Our starting design was a 90-residue minibinder, two long helices lying against an ECF subfamily RNA polymerase sigma-24 factor from Chloroflexota.

The target's sequence: MRSRQHGESRMFETPPEDVRLIERLLRRDQTALAELYDRYSNQVYGLTVYILRDAALAEEATQDTFMKLWNSAANWDMSRARLGTWLLTLARYSAIDRLRREKRQTPAVALDIETMVALIDQANIHDADAALVQSLIAQLPPDQIQALEMAFFQGMSHSEIAAQLDEPLGTIKSRIRSGLQTLRGLWLRAVQEQNR

The starting binder's sequence: MSEEEEERVYREFEEEAEKLLEEYREGERKTEKFFERLLEQVDKDAEGLSEEEVEEKKRKIREIRERTKKKNREKYKRKSLKIIAEYLRA

Computed backbone of the complex, before any changes:
Amino acid sequence: MRSRQHGESRMFETPPEDVRLIERLLRRDQTALAELYDRYSNQVYGLTVYILRDAALAEEATQDTFMKLWNSAANWDMSRARLGTWLLTLARYSAIDRLRREKRQTPAVALDIETMVALIDQANIHDADAALVQSLIAQLPPDQIQALEMAFFQGMSHSEIAAQLDEPLGTIKSRIRSGLQTLRGLWLRAVQEQNR
Amino acid sequence: MSEEEEERVYREFEEEAEKLLEEYREGERKTEKFFERLLEQVDKDAEGLSEEEVEEKKRKIREIRERTKKKNREKYKRKSLKIIAEYLRA
């Protein structure tokens, strides 16, 4: 038996789960596409928004990318690229197609896929300041905590918060602003204590 | 800081927060649309599957959709906290 390490090298291979998902996709299993969307859509969107500088077009290009995956999964060559890298190649083409349909100039810097992946990964690094802000929010009065969490964690507009709490829009806007002002005081004190 | 400078810094924060929220909500609408189309595709490709197999596949797809939406909301939260931190430093 000829035992080759090419397709089994852990240093250069796509994760085994991705191989299984593609095999299922080739059998037209929609749950596999759903899993691949869940796994990769944020990275795909990150690249498309970088290229397009327009969130709505980037979301459309993201959808285009997964349709290309659905229709062209057999074209992936795992000996040449990890699945995620190949998906970012499809995403680049989808974004460029959108630029051409919009009759806009392709970005002057033609970054290779590896460089684009590194830029996206760097942008996803968690900030210690974000952790401090979250801990300070917990120290606010309950009504300010609630409003800030609804707006900034749950993704609700001020109008939606006002409707859900049955309160005037102006009250919600002022509660959020007051909460942020209180946070600033807490922030300044916390930063000074860390530097002591 | 003058009251005018404080108002300017707050307005800049509000603009960034509104853009982030619009981006998040557009992404959520597109995510819903993607999964809706996928569920429809299950019905179109149901040839040879029992009703039970179709419903199990749909149940899995809906479960994955909720996982994706949760991940997107967590990303929005992290970005919001970063924008808030930038405002607090100003």

Every structure and outcome here came from computer prediction, and none was measured in the lab.

The binder reached across two main patches of the target. At one, its Phe34, Phe35, Leu38 and Ile64 gathered around the target helix carrying Ala34 and Tyr37. At the other, its Phe13, Tyr76, Leu81, Ile84 and Leu88 covered a largely nonpolar surface that included the target's Phe152, Phe153, Leu180 and Trp187. Each variant made one change to the running best, which at first was this design.

We began near the end of the binder's second helix, where Arg89→Lys ranked about the same as the start. Arginine had formed a salt bridge with the target's Asp129 and leaned on its Trp187, and lysine did both. Each offers a positive charge on a long, flexible stalk, which apparently sufficed here. A tie left the running best in place, so Arg89 stayed.

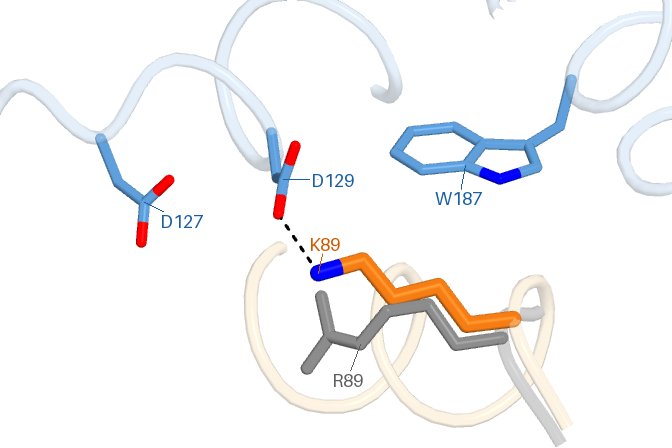
Arg89→Lys, with the old side chain in gray, the new one in orange, and the target's Asp127, Asp129 and Trp187 in blue. Here and below, any dashes link polar atoms that lie close in one sampled model; some don't hold up in repeat predictions, and the text doesn't count them.

Further back along that helix, Lys77→Ala made no real difference to the ranking. The lysine had rested against the target's Phe153, and alanine still touched that ring. This suggested that the useful part of the side chain lay close to the backbone, and that the charged tip added little.

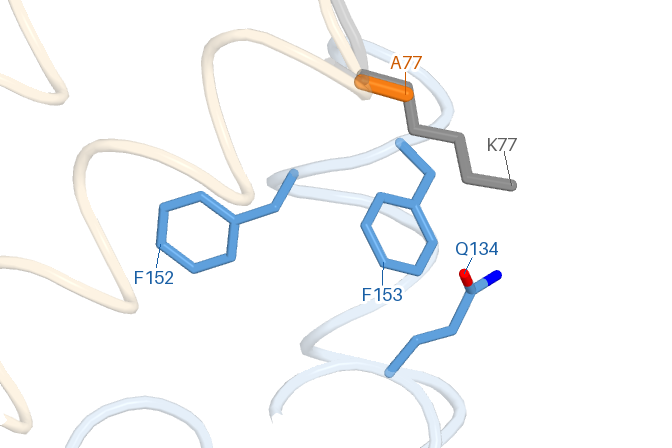
Lys77→Ala beside the target's Gln134, Phe152 and Phe153.

On the first helix, Tyr10→Phe gave neither a predicted gain nor a loss. Tyrosine had lain against the target's Arg177 and Leu180, while phenylalanine, the same ring without the hydroxyl, kept only Arg177. Some way off, the binder's Phe34 picked up the target's Phe66. The hydroxyl seemed dispensable.

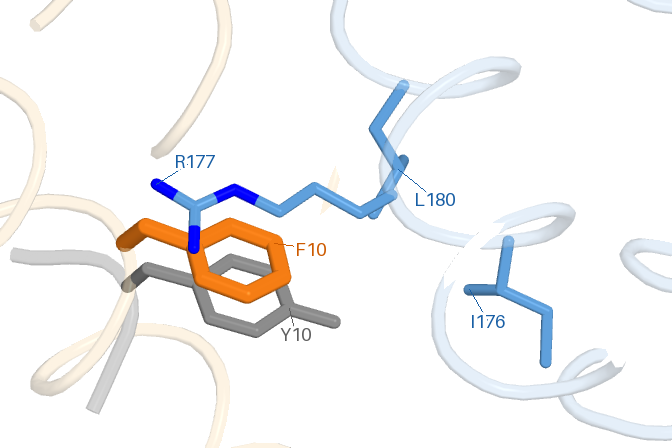
Tyr10→Phe with the target's Ile176, Arg177 and Leu180.

Lys30→Arg, further along the first helix, also ranked level with the running best. Lysine had touched the target's Glu59, paired with its Glu60, and made a backbone hydrogen bond to its Gln63. Arginine gave up those polar links and settled against the target's Tyr45 and Glu59, while the binder's Thr68 came away from the target's Tyr37. Since the ranking held without that salt bridge, it may have been worth little.

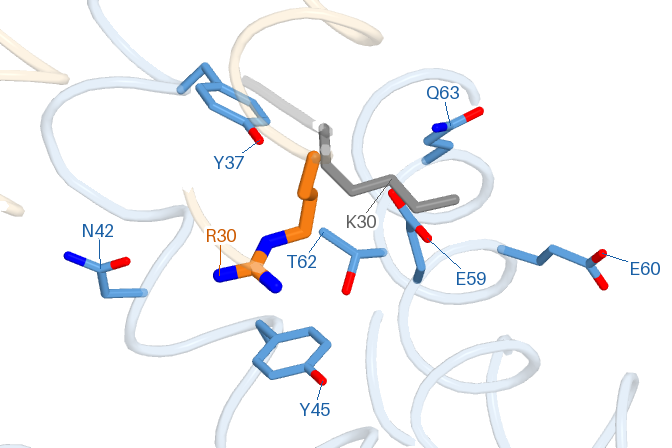
Lys30→Arg among target residues including Tyr45, Glu59, Glu60 and Gln63.

With Glu23→Ala, in the middle of the first helix, predicted binding was essentially unchanged. Glutamate had made a hydrogen bond to the target's Tyr45, whereas alanine only grazed that residue and the target's Ala55 and Glu59. Elsewhere, the binder's Thr68 drew against the target's Asp38. Hydrogen bonds at a surface compete with water, which could explain why losing this one cost so little.

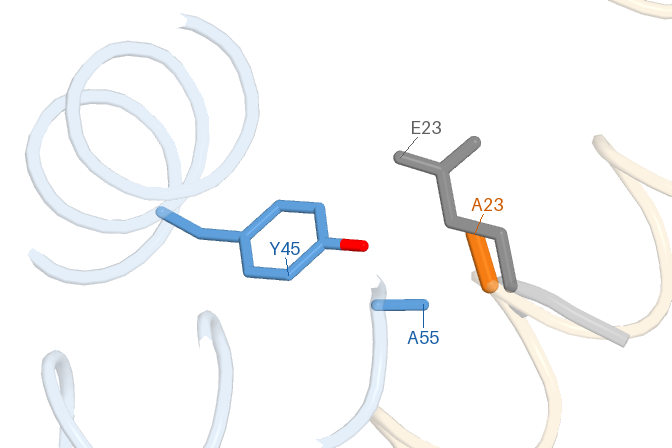
Glu23→Ala opposite the target's Tyr45 and Ala55.

Next came Lys30→Ala on the same helix, and the modelled interface improved. Alanine kept the contact with the target's Glu59 and the backbone hydrogen bond to its Gln63, but lost the salt bridge to its Glu60. One turn away, the binder's Glu26 now nestled against the target's Ala56.

Why would removing a salt bridge help? One reading was that a long, flexible side chain, whether lysine or arginine, got in the way here, and that a small, helix-friendly one let the surfaces fit better. This variant became the running best, and Ala30 was carried forward.

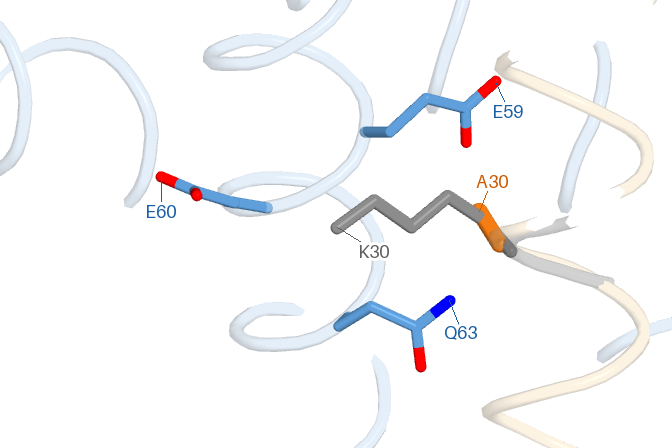
Lys30→Ala facing the target's Glu59, Glu60 and Gln63.

On that background, Tyr76→Phe in the second helix left the ranking about where it was. Without the hydroxyl, the hydrogen bond to the backbone of the target's Ala151 disappeared, but the ring still sat on the target's Phe152, Phe153 and Gly155. The ring was probably doing most of the work, and tyrosine was retained.

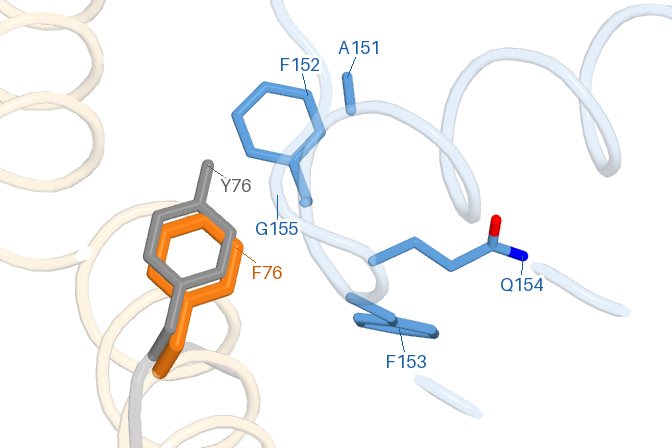
Tyr76→Phe against the target's stretch from Ala151 to Gly155.

Arg67→Asn, also on the second helix, was predicted to be roughly neutral for binding. Arginine had formed salt bridges with the target's Glu35 and Asp38, and the shorter, uncharged asparagine replaced them with a hydrogen bond to that aspartate. Charged groups pay to shed water when they pair, so the bridges may have offered little more than the neutral bond did.

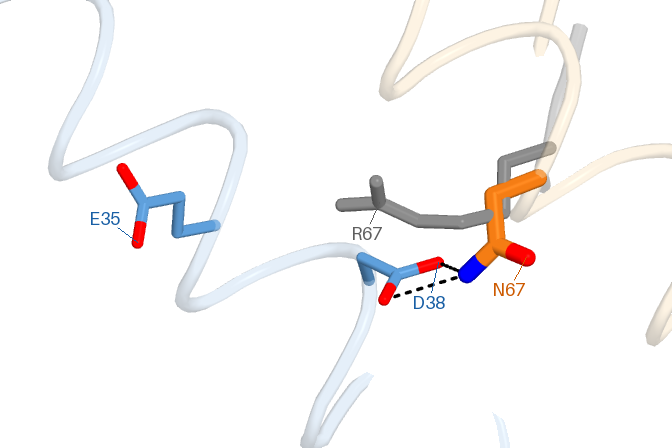
Arg67→Asn near the target's Glu35 and Asp38.

Back on the first helix, Glu26→His was predicted to boost binding. Glutamate had lain against the target's Ala55 and Ala56, and histidine kept both contacts while adding a hydrogen bond to the target's Glu59. Its neighbours responded too. The binder's Arg29 formed a salt bridge with that same glutamate, and the backbone at its Glu23 and Gly27 made hydrogen bonds to the target's Tyr45, replacing the bond from the Glu23 side chain.

A plausible explanation was that two negative charges had been uncomfortably close, and histidine exchanged one of them for a hydrogen-bond donor. How much the neighbouring contacts contributed could not be separated out. His26 joined Ala30 in the running best.

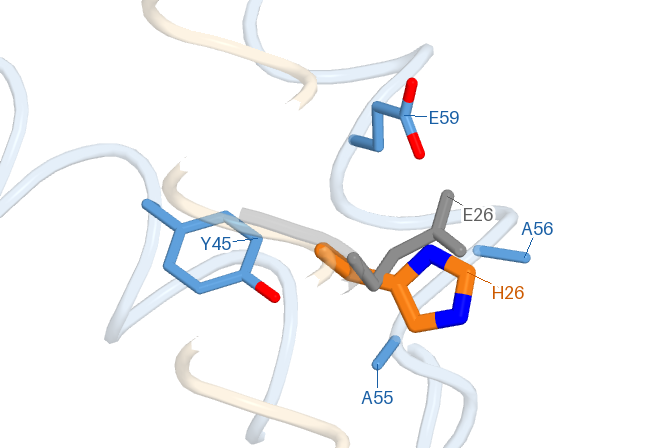
Glu26→His with the target's Tyr45, Ala55, Ala56 and Glu59.

Tyr10→Phe then came up again, and it ranked alongside the new running best. This time the ring held on to both Arg177 and Leu180 of the target, and a distant salt bridge appeared between the binder's Lys33 and the target's Glu60. On two backgrounds, then, the hydroxyl made no evident difference.

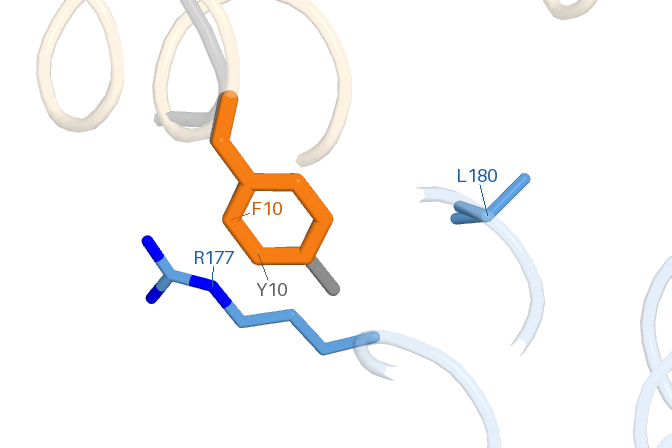
Tyr10→Phe next to the target's Arg177 and Leu180.

Glu23→Tyr put a large ring on the first helix, and the modelled interface neither improved nor deteriorated. Like the glutamate, tyrosine touched the target's Tyr45 and Val49 and kept the backbone hydrogen bond to Tyr45. Elsewhere, hydrogen bonds lapsed between the binder's Arg25 and the target's Gly155, and between the binder's Thr68 and the target's Asp38. With alanine tolerated earlier and tyrosine now, this position looked undemanding.

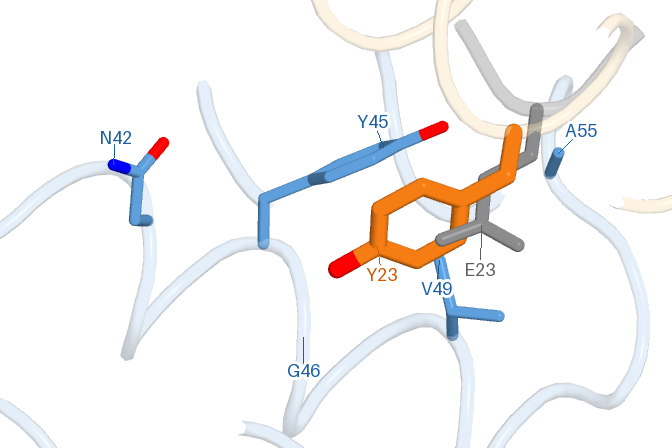
Glu23→Tyr amid target residues including Tyr45, Val49 and Ala55.

Later in the first helix, Phe35→Met amounted to a tie. Methionine covered the target's Ala34 and Tyr37, as the ring had. Nearby, the binder's Phe34 traded the target's Ala34 for its Gln63, and the binder's Leu38 and Ile61 slipped off the target's Gln30. A flexible nonpolar chain could apparently stand in for the aromatic one, though without advantage.

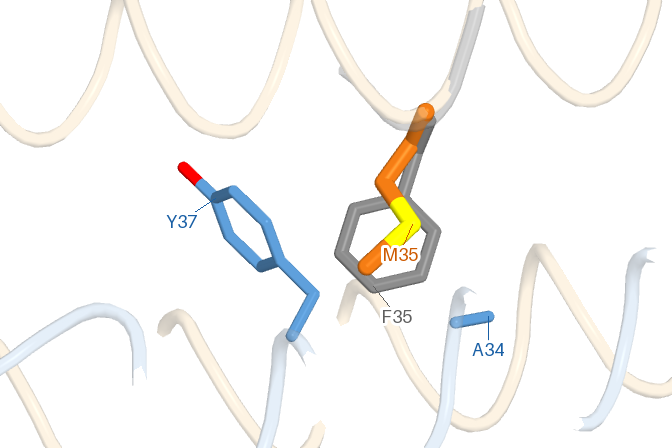
Phe35→Met over the target's Ala34 and Tyr37.

On the second helix, Ile64→Met produced a predicted loss. Isoleucine had fitted against the target's Ala34, Glu35 and Asp38. Methionine kept the first two but left Asp38 for the target's Thr31. That aspartate also lost its salt bridge with the binder's Arg67 and its hydrogen bond with the backbone of the binder's Thr68. The binder's Ile61 parted from the target's Gln30, and a new contact between the binder's Gln41 and the target's Trp70 did not compensate.

Other variants had lost each of those neighbouring contacts without harm. The likelier cause was their combined loss, or the loss of isoleucine's compact, branched fit. Ile64 stayed.

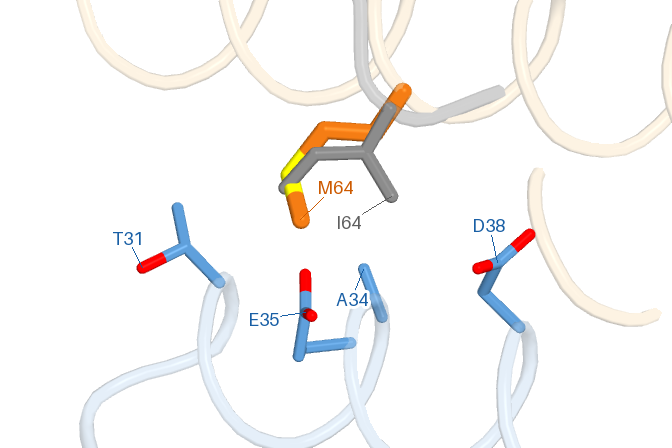
Ile64→Met along the target's Thr31, Ala34, Glu35 and Asp38.

The ranking hardly moved with Lys82→Arg, further down the second helix. Lysine had lain against Ala123 and Ile125 in a target loop, while arginine merely brushed that loop's Asn124. Giving up the packing carried no clear penalty, so it was probably peripheral to the interface.

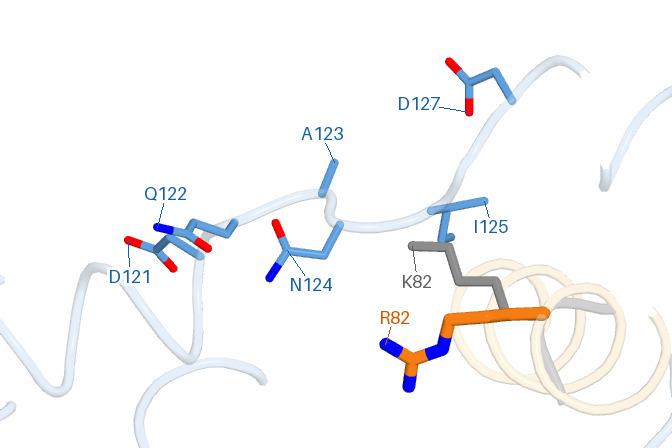
Lys82→Arg by target residues including Ala123, Asn124 and Ile125.

At the binder's amino terminus, Met1→Gly had no appreciable effect on predicted binding. Methionine had only skimmed the target's Arg184, and glycine made no lasting contact. Near the other end of the chain, the binder's Ala85 met the target's Asp129, and the binder's Tyr87 left the target's Leu180. A loosely engaged terminal residue presumably had little to lose.

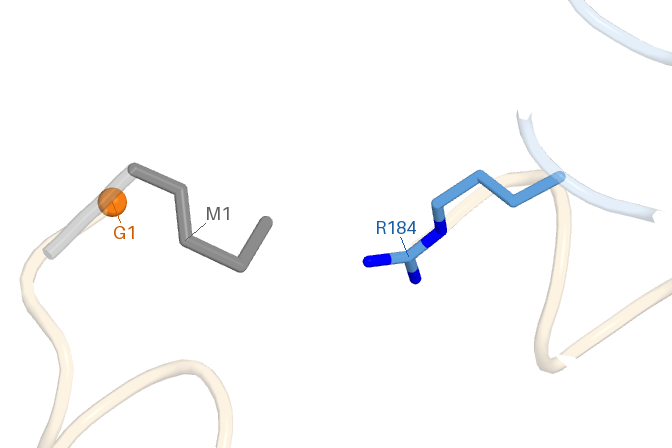
Met1→Gly and the target's Arg184.

Leu88→Met, near the end of the second helix, ranked on a par with the running best. Both side chains lay against the target's Leu183, Arg184 and Trp187, and the binder's Ala85 and Tyr87 changed contacts just as in the previous variant. Unlike position 64, this site accepted methionine, perhaps because it called for nonpolar bulk more than a particular shape.

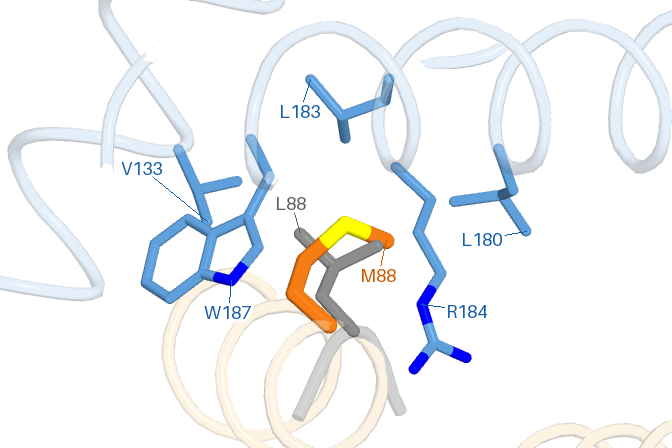
Leu88→Met among target residues including Leu183, Arg184 and Trp187.

In the middle of the first helix, Glu22→Leu left the modelled interface about as good as before. Each side chain made only glancing contact with the target's Ala55. A nonpolar group generally helps when it gets buried, and this one seemed too far out at the rim. The change was not carried forward.

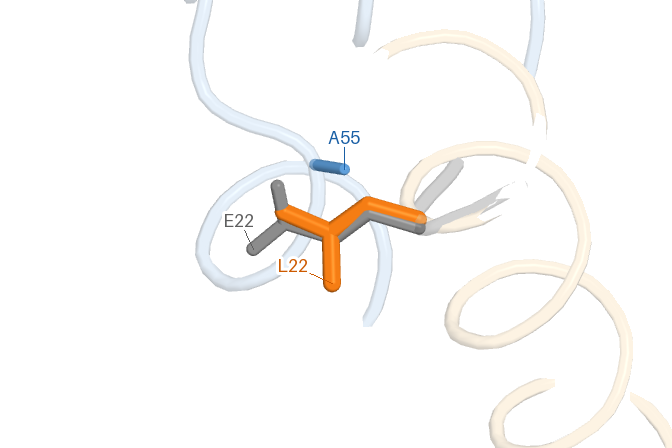
Glu22→Leu near the target's Ala55.

The best design overall therefore carried Lys30→Ala and Glu26→His. It ranked far better than the start, and its interface was predicted with confidence.

Its sequence: MSEEEEERVYREFEEEAEKLLEEYRHGERATEKFFERLLEQVDKDAEGLSEEEVEEKKRKIREIRERTKKKNREKYKRKSLKIIAEYLRA

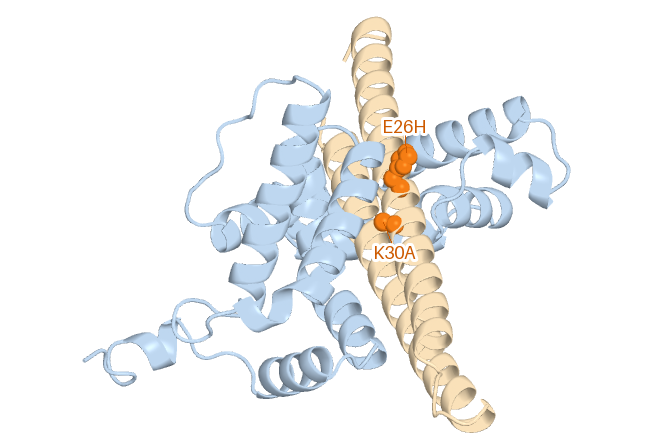
The whole final complex, with the target in pale blue, the binder in pale orange, and the side chains from Lys30→Ala and Glu26→His as orange spheres.

So what did this target want from a binder? The predictions favored a design with nonpolar cover on both main patches. The binder's Phe34, Phe35, Leu38 and Ile64 sat around the target's Ala34 and Tyr37, while the binder's Tyr10, Phe13, Tyr76, Leu81, Ile84 and Leu88 spanned the surface from the target's Phe152 to its Trp187. Several of these were never varied, so their importance rested on contacts alone. An aromatic ring sufficed at binder positions 10 and 76, and methionine was tolerated at 35 and 88, but position 64 preferred branched isoleucine.

The predicted gains came opposite the target helix running through Ala55, Glu59 and Gln63. There the predictions favored a small side chain at binder position 30 and a hydrogen-bond donor such as histidine at 26. The things to avoid were a long, positively charged side chain at 30, an acid at 26 facing the target's Glu59, and methionine at 64. Close fit and compatible neighbouring charges appeared to count for more than keeping every salt bridge.